The target is a DUF4440 domain-containing protein from a Candidatus Competibacteraceae bacterium.

Target sequence: MLALAGHGVWAADQIPVPAASSQAPSPKVVGSTADEALLKERVLARWQALIDRKFDAIYQFETPAYRAIYTPSQVRSQNSGQLEWRMVTVKKIDYDGSDVARIQLEVAYRYADPGSGGQPFDMKQTVREIWLRKDGQWWHQQS

Starting binder sequence: QKLRKKFHIEIQSEEKDGKIIYHVTIRVNDKVYEFSFSFDKDGKVKVHKKPEDKKAKKLVKIVAKIVKFNKNPKRFFIILLELLKLLQ

Predicted starting complex, target first:
Amino acid sequence: MLALAGHGVWAADQIPVPAASSQAPSPKVVGSTADEALLKERVLARWQALIDRKFDAIYQFETPAYRAIYTPSQVRSQNSGQLEWRMVTVKKIDYDGSDVARIQLEVAYRYADPGSGGQPFDMKQTVREIWLRKDGQWWHQQS
Amino acid sequence: QKLRKKFHIEIQSEEKDGKIIYHVTIRVNDKVYEFSFSFDKDGKVKVHKKPEDKKAKKLVKIVAKIVKFNKNPKRFFIILLELLKLLQ
């Protein structure tokens, strides 16, 4: 689910996403206002796909190294569980050098099993993700 | 509203002195459990703030499992059910 490994996400089956700016707008700049805004936008876009249950859409946010090995359907199958993601907030970003960002998120979700008969659980949890800069773009690192 | 228990579970974490400390708040209707813990280098649970409940040891243990097994949806669900049973 959360924190330790950040591996609870699914990808959508989509035709190529409009190019994330893979050209290098700033290969060395870390933490600038513009760079951080781009990072936040991609982090939130990936989570919005999870909230919208468009699990195949998260594939395009994964690192190129991951995508060279794994397929969109493999990512999709890992994320199609019964959790209902409801809200995400970026709480903190810590940079580790120029190419690593450690993201602290607060995520709200519910267990969406109708068979549980109305035992509503509301969960809120800190999620930690690692994002890597490569070739001028920020990518989510699968754990 | 009839009798169904509403569970609100909040697991927040912070990094302090190179380790992660988990701060847990569980609300079951009007009852609140609060505690915090971390994992030592051997993976054992170290309690920093005990819940005010007779079942303190079991509560911390079950939530620590939730944190450890969050990548396995089937196992996560089973552990959640254990927690709910304990809170009954």

All structures and binding effects here are computed estimates that only experiments could confirm.

## Mutant 1

Q: How does the starting binder fare with Glu10→Asp + Phe77→Val?

A: It is far inferior by the score, with no reliable pose. Glu10, in the binder's first strand, lies against target Lys124 near the like-charged Glu106, while Phe77, in its second helix, rests on target Tyr111. Both replacements are shorter and may fall short of these partners. The starting binder remains the working design.

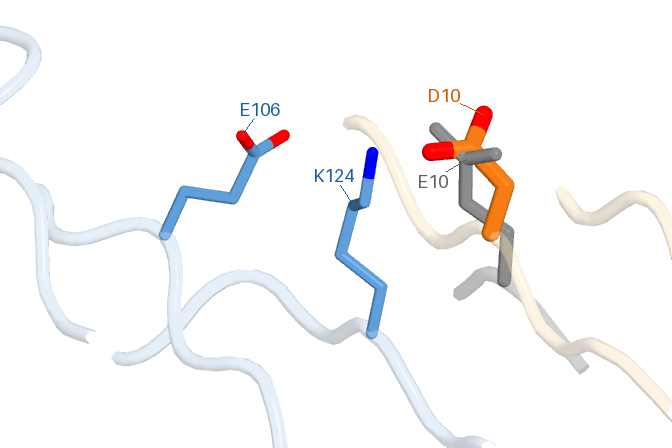
Glu10→Asp beside target Glu106 and Lys124, with the old side chain gray, the new one orange and target residues blue. Dashes in these pictures mark polar contacts in a single prediction; a bond that most other predictions lack is treated as absent in the text.

## Mutant 2

Q: What does Phe76→Leu + Leu80→Arg do in the second helix?

A: The score is about level, so neither mutation is kept. Position 76 loses contact with target Leu83. Arg80 gives up target Phe121 and Met123 to lie on Tyr111 and hydrogen-bond to Tyr109, while the binder's own Leu83 reaches target Phe121. Gains and losses may cancel.

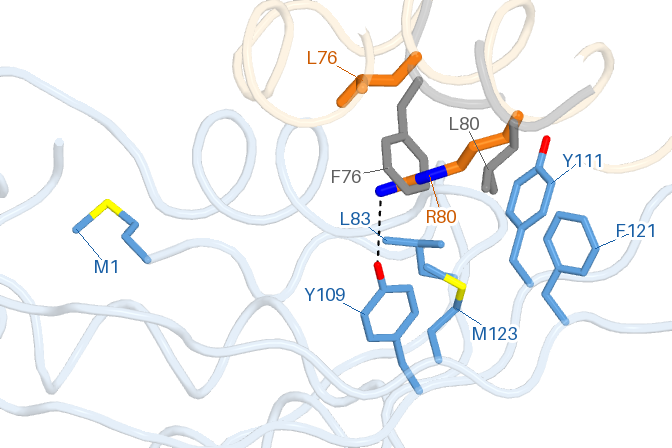
Phe76→Leu + Leu80→Arg with target Leu83, Tyr109, Tyr111, Phe121 and Met123.

## Mutant 3

Q: What follows from Arg4→His + Glu14→Gln + Val67→Phe + Phe76→Tyr?

A: By the score, this mutant is far inferior, and its placement is uncertain. Of the original residues, only Phe76 has a firm target contact, with Leu83. A hydroxyl may suit that nonpolar spot poorly, or Phe67 may crowd the binder's first helix, but the effects cannot be separated.

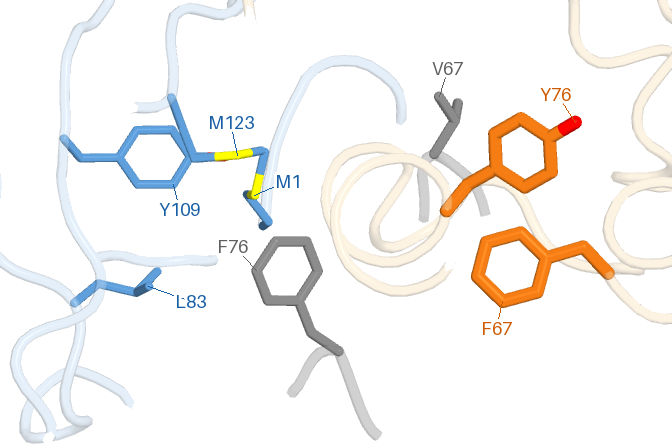
Val67→Phe + Phe76→Tyr near target Leu83, Tyr109 and Met123.

## Mutant 4

Q: How does the first strand take Phe7→Met + His8→Leu?

A: The result is far inferior by the score and has no dependable pose. Phe7 pairs its backbone with target Pro120 and Asp122 and sets its ring against Phe121, whereas His8 only grazes Asp122. Flexible methionine may be a poor substitute for that flat ring.

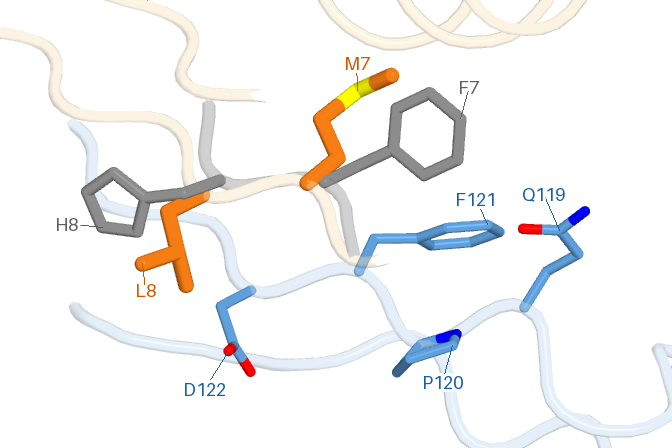
Phe7→Met + His8→Leu beside target Pro120, Phe121 and Asp122.

## Mutant 5

Q: What is the effect of Ile11→Asp + Lys71→Ser?

A: The score rates it far inferior, and no convincing complex emerges. Ile11 makes backbone hydrogen bonds to target Lys124 and Thr126 and lies against Gln125; Lys71, in a loop, touches target His7. Aspartate favors strands much less than isoleucine does, so it may disturb the pairing.

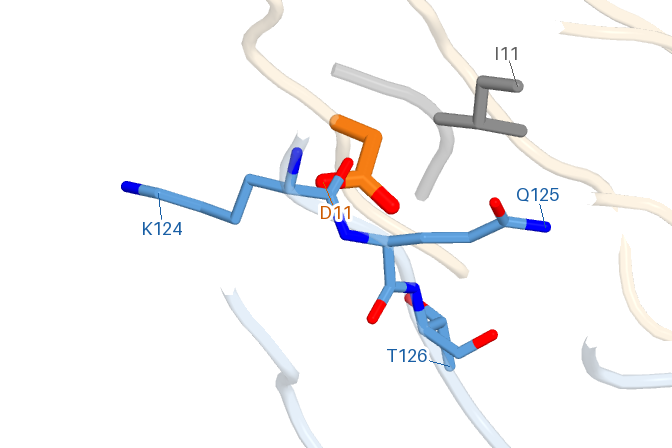
Ile11→Asp with target Lys124, Gln125 and Thr126.

## Mutant 6

Q: Where does Ile11→Arg + Glu15→Trp + Phe77→Ile + Gln88→Leu rank?

A: It ranks far inferior by the score, without a trustworthy pose. Glu15 and Gln88 only skim the target. Likelier causes are the charge placed beside target Gln125 at position 11 and the loss of the ring that meets target Tyr111 at position 77.

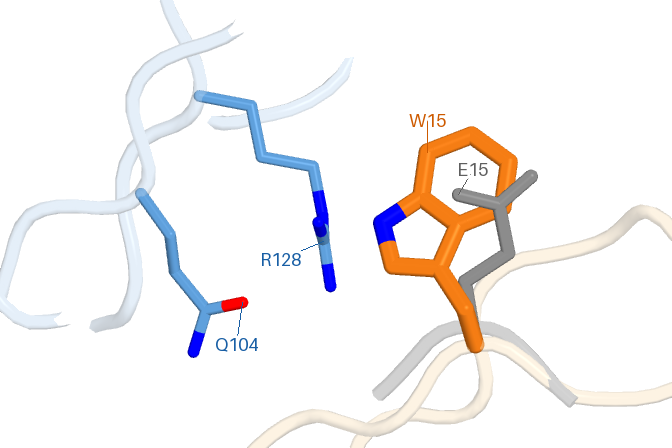
Glu15→Trp near target Gln104 and Arg128.

## Mutant 7

Q: How does Ser13→Asn + Phe76→Tyr compare with the working design?

A: This pair is inferior by the score, and its pose is unresolved. Ser13 hydrogen-bonds to target Thr126 and Arg128, an arrangement the larger asparagine may not reproduce. Tyr76 also appears in mutant 3, so it is an equally plausible cause.

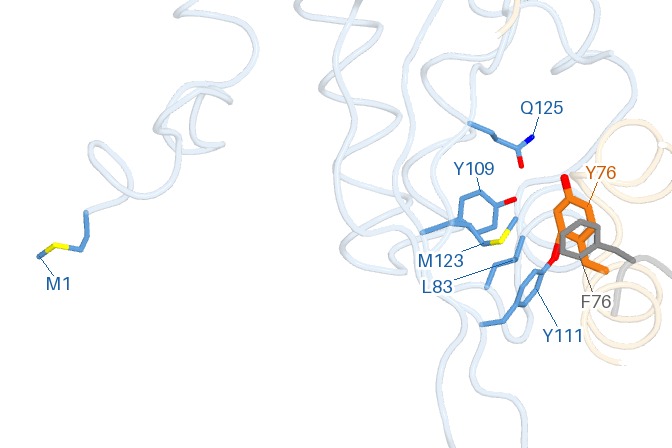
Phe76→Tyr near target Leu83, Tyr109 and Tyr111.

## Mutant 8

Q: What comes of Arg4→Ile + Lys6→Met + Lys71→Tyr + Leu80→Phe?

A: The score is essentially unchanged, and the working design stays. In a shifted pose, Tyr71 meets target Val127 instead of His7, and Phe80 retains target Phe121 while trading Met123 for Tyr111. Positions 4 and 6 remain peripheral. Together with mutant 2, this suggests that position 80 accepts varied large side chains.

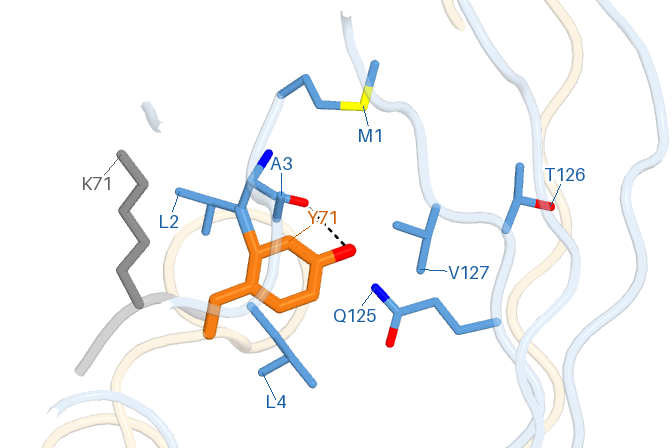
Lys71→Tyr near target Gln125, Thr126 and Val127.

## Mutant 9

Q: What happens with Ile9→Tyr + Glu15→Tyr?

A: The mutant is far inferior by the score and cannot be placed reliably. Ile9 pairs through its backbone with target Asp122 and Lys124 and nestles against Met123, where tyrosine may be too bulky. Glu15 only brushes target Arg128, making it a less obvious cause.

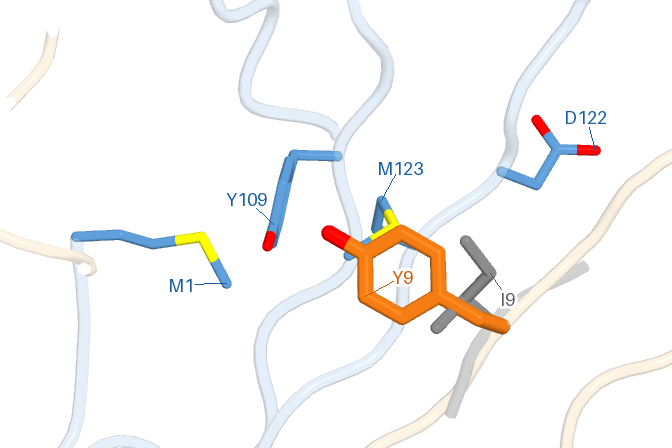
Ile9→Tyr with target Tyr109, Asp122 and Met123.

## Mutant 10

Q: How does Ile11→Tyr + Asn70→Phe perform?

A: By the score it is inferior, with an uncertain pose. Tyrosine suits strands but may not fit where Ile11 meets target Gln125. Phenylalanine could also reshape the loop where Asn70 makes a backbone hydrogen bond to target Met1.

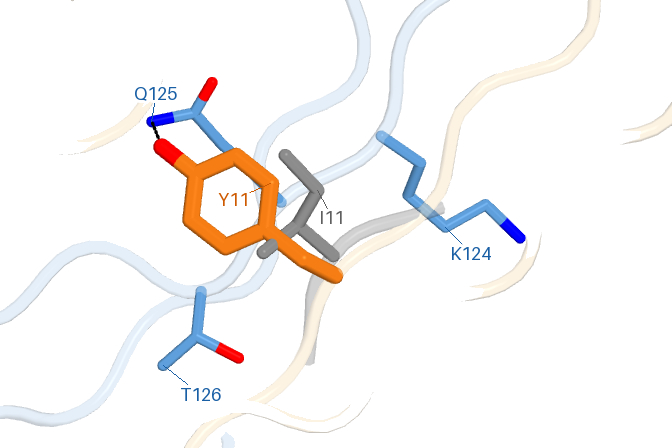
Ile11→Tyr beside target Lys124, Gln125 and Thr126.

## Mutant 11

Q: What does Phe7→Ile + Glu10→Asp + Ile11→Thr + Lys68→Asn yield?

A: It yields a far inferior score and no credible pose. Lys68 has no lasting target contact, but the other mutations all alter the pairing strand. They remove the ring beside target Phe121, shorten the side chain against Lys124 and add polarity beside Gln125; any of these could matter.

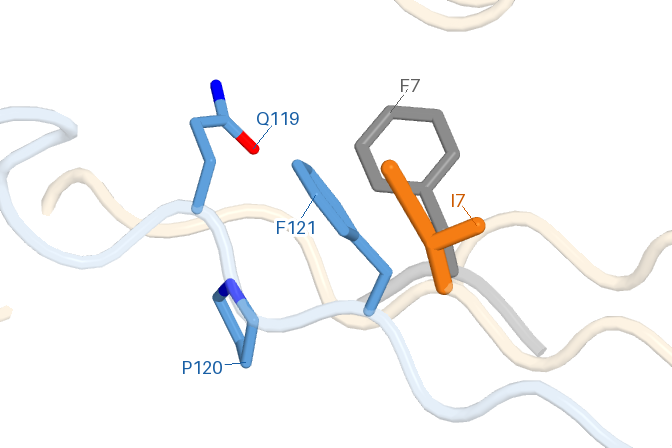
Phe7→Ile near target Gln119, Pro120 and Phe121.

## Mutant 12

Q: What is the outcome of Ile9→Gln + Lys71→Asn?

A: The score marks it far inferior, and the complex is poorly defined. Glutamine would put a polar amide against hydrophobic target Met123, plausibly a poor match. Asn71 may also lose the loop's contact with target His7.

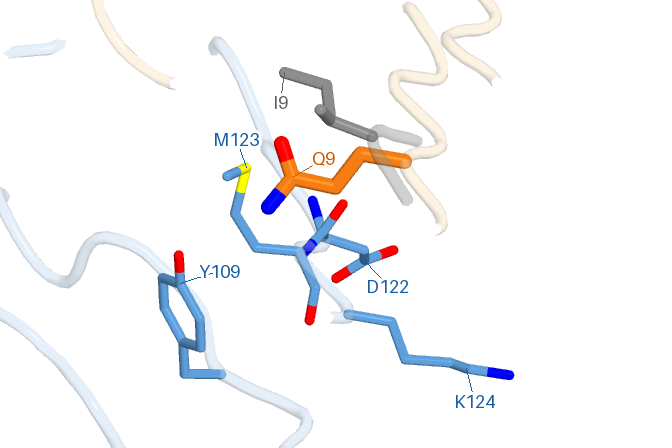
Ile9→Gln with target Tyr109, Asp122, Met123 and Lys124.

## Mutant 13

Q: How does the second helix respond to Pro73→Leu + Phe76→Ala?

A: The mutant is far superior by the score and becomes the working design. Pro73 had no stable contact, but Leu73 takes over target Leu83 from position 76, where alanine makes no steady contact. The pose shifts: binder Lys74 reaches target Gln82, binder Phe77 gains Phe121 and Met123, and binder Leu84 slips from Phe121. A smaller residue at 76 and a new hydrophobic anchor at 73 may together seat the helix better.

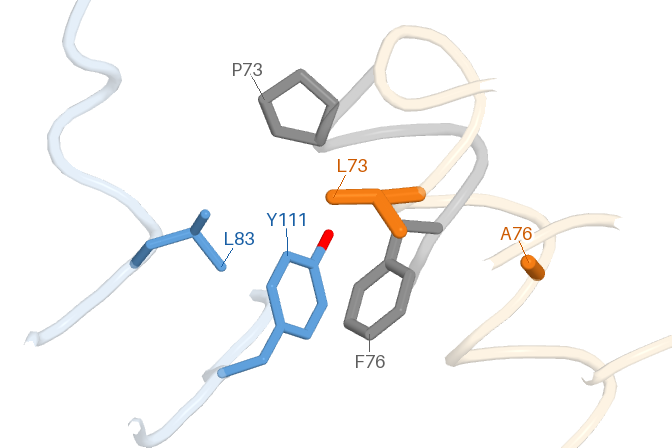
Pro73→Leu + Phe76→Ala with target Leu83 and Tyr111.

## Mutant 14

Q: What does Phe7→Tyr + Gln12→Leu do to this working design?

A: It proves superior by the score, and both mutations are carried forward. Tyr7 preserves the contact with target Phe121 and the backbone bond to Asp122, and adds Gln119. Gln12 only grazed target Thr126 in this pose, whereas Leu12 lies against Glu106 and Lys124, probably using their nonpolar stems. Binder His8 gains target Asp122, and binder Lys74 leaves Gln82. Either mutation could supply the benefit.

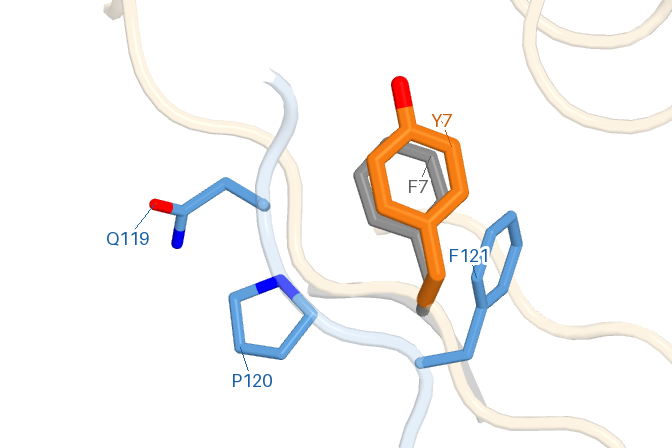
Phe7→Tyr beside target Gln119, Pro120 and Phe121.

## Mutant 15

Q: How does Ile9→Leu + Asn70→Gln fare?

A: The score finds it inferior, so the working design stands. Leu9 keeps the backbone pairing and target Met123 but loses Phe121, which Ile9 touches in the working design. Position 70 has no persistent contact before or after. Binder Leu84 regains target Phe121, apparently without compensating.

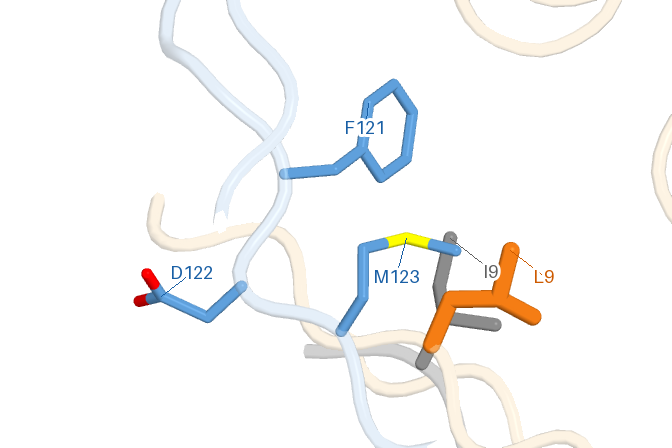
Ile9→Leu with target Phe121, Asp122 and Met123.

## Mutant 16

Q: What results from Ile9→Leu + Ile66→Phe + Asn70→Gln + Leu84→Lys?

A: This combination is superior by the score and becomes the working design. In a shifted pose, Leu9 touches both target Phe121 and Met123. Positions 66 and 70, previously without steady contacts, now engage the target: Phe66 rests on Met123, and Gln70 hydrogen-bonds to Tyr109 and Gln125. Where Leu84 only brushed target Phe121, Lys84 lies along Pro120 and Phe121 and hydrogen-bonds to the Gln119 backbone.

Binder Phe77 moves from target Phe121 and Met123 to Pro114 and Pro120, Leu73 gains target Gln82, and Tyr7 loses target Gln119. Only Phe66 and Lys84 distinguish this from mutant 15, so one or both account for the reversal, perhaps by bringing Gln70 within reach of its partners.

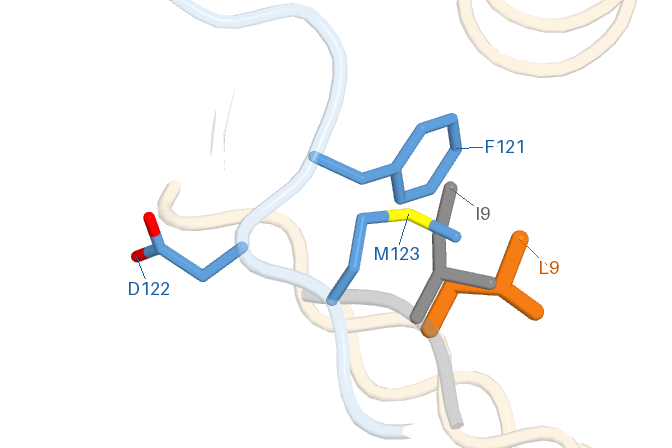
Ile9→Leu beside target Phe121, Asp122 and Met123.

## What the predictions favor

Mutant 16 is the best design overall, far superior to the start by the score, with a confidently predicted interface. It carries the mutations of mutants 13, 14 and 16.

Final binder sequence: QKLRKKYHLEILSEEKDGKIIYHVTIRVNDKVYEFSFSFDKDGKVKVHKKPEDKKAKKLVKIVAKFVKFQKNLKRAFIILLELKKLLQ

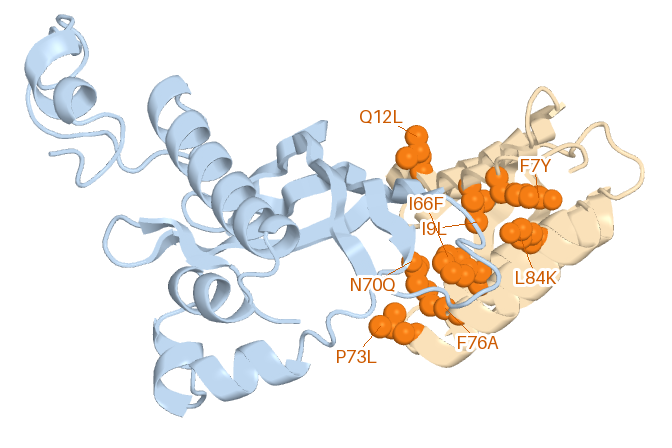
The final complex, with the target pale blue, the binder pale orange and side chains that differ from the start as orange spheres.

The predictions favor a binder strand whose positions 7, 9, 11 and 13 hydrogen-bond along target residues 122 to 128. They suggest an aromatic ring at 7 for target Phe121, a medium aliphatic side chain at 9 for Met123, isoleucine at 11 beside Gln125, and serine at 13 for Arg128. Binder Glu10 and Leu12 cover target Lys124.

The helices add hydrophobic cover: binder Phe66 on target Met123, Leu73 on target Leu83 with a small Ala76 nearby, and Phe77 on target Tyr111. Binder Leu80, Leu83 and Leu87 gather around target Phe121. Long polar side chains at 70 and 84 supply hydrogen bonds, though Gln70 is favored only in combination.

The changes to avoid are nonaromatic residues at 7 or 77, tyrosine or glutamine at 9, aspartate at 10, asparagine at 13, tyrosine at 76, and charged, polar or bulky replacements for Ile11. Each was tried only alongside other mutations, so these cautions remain inferences.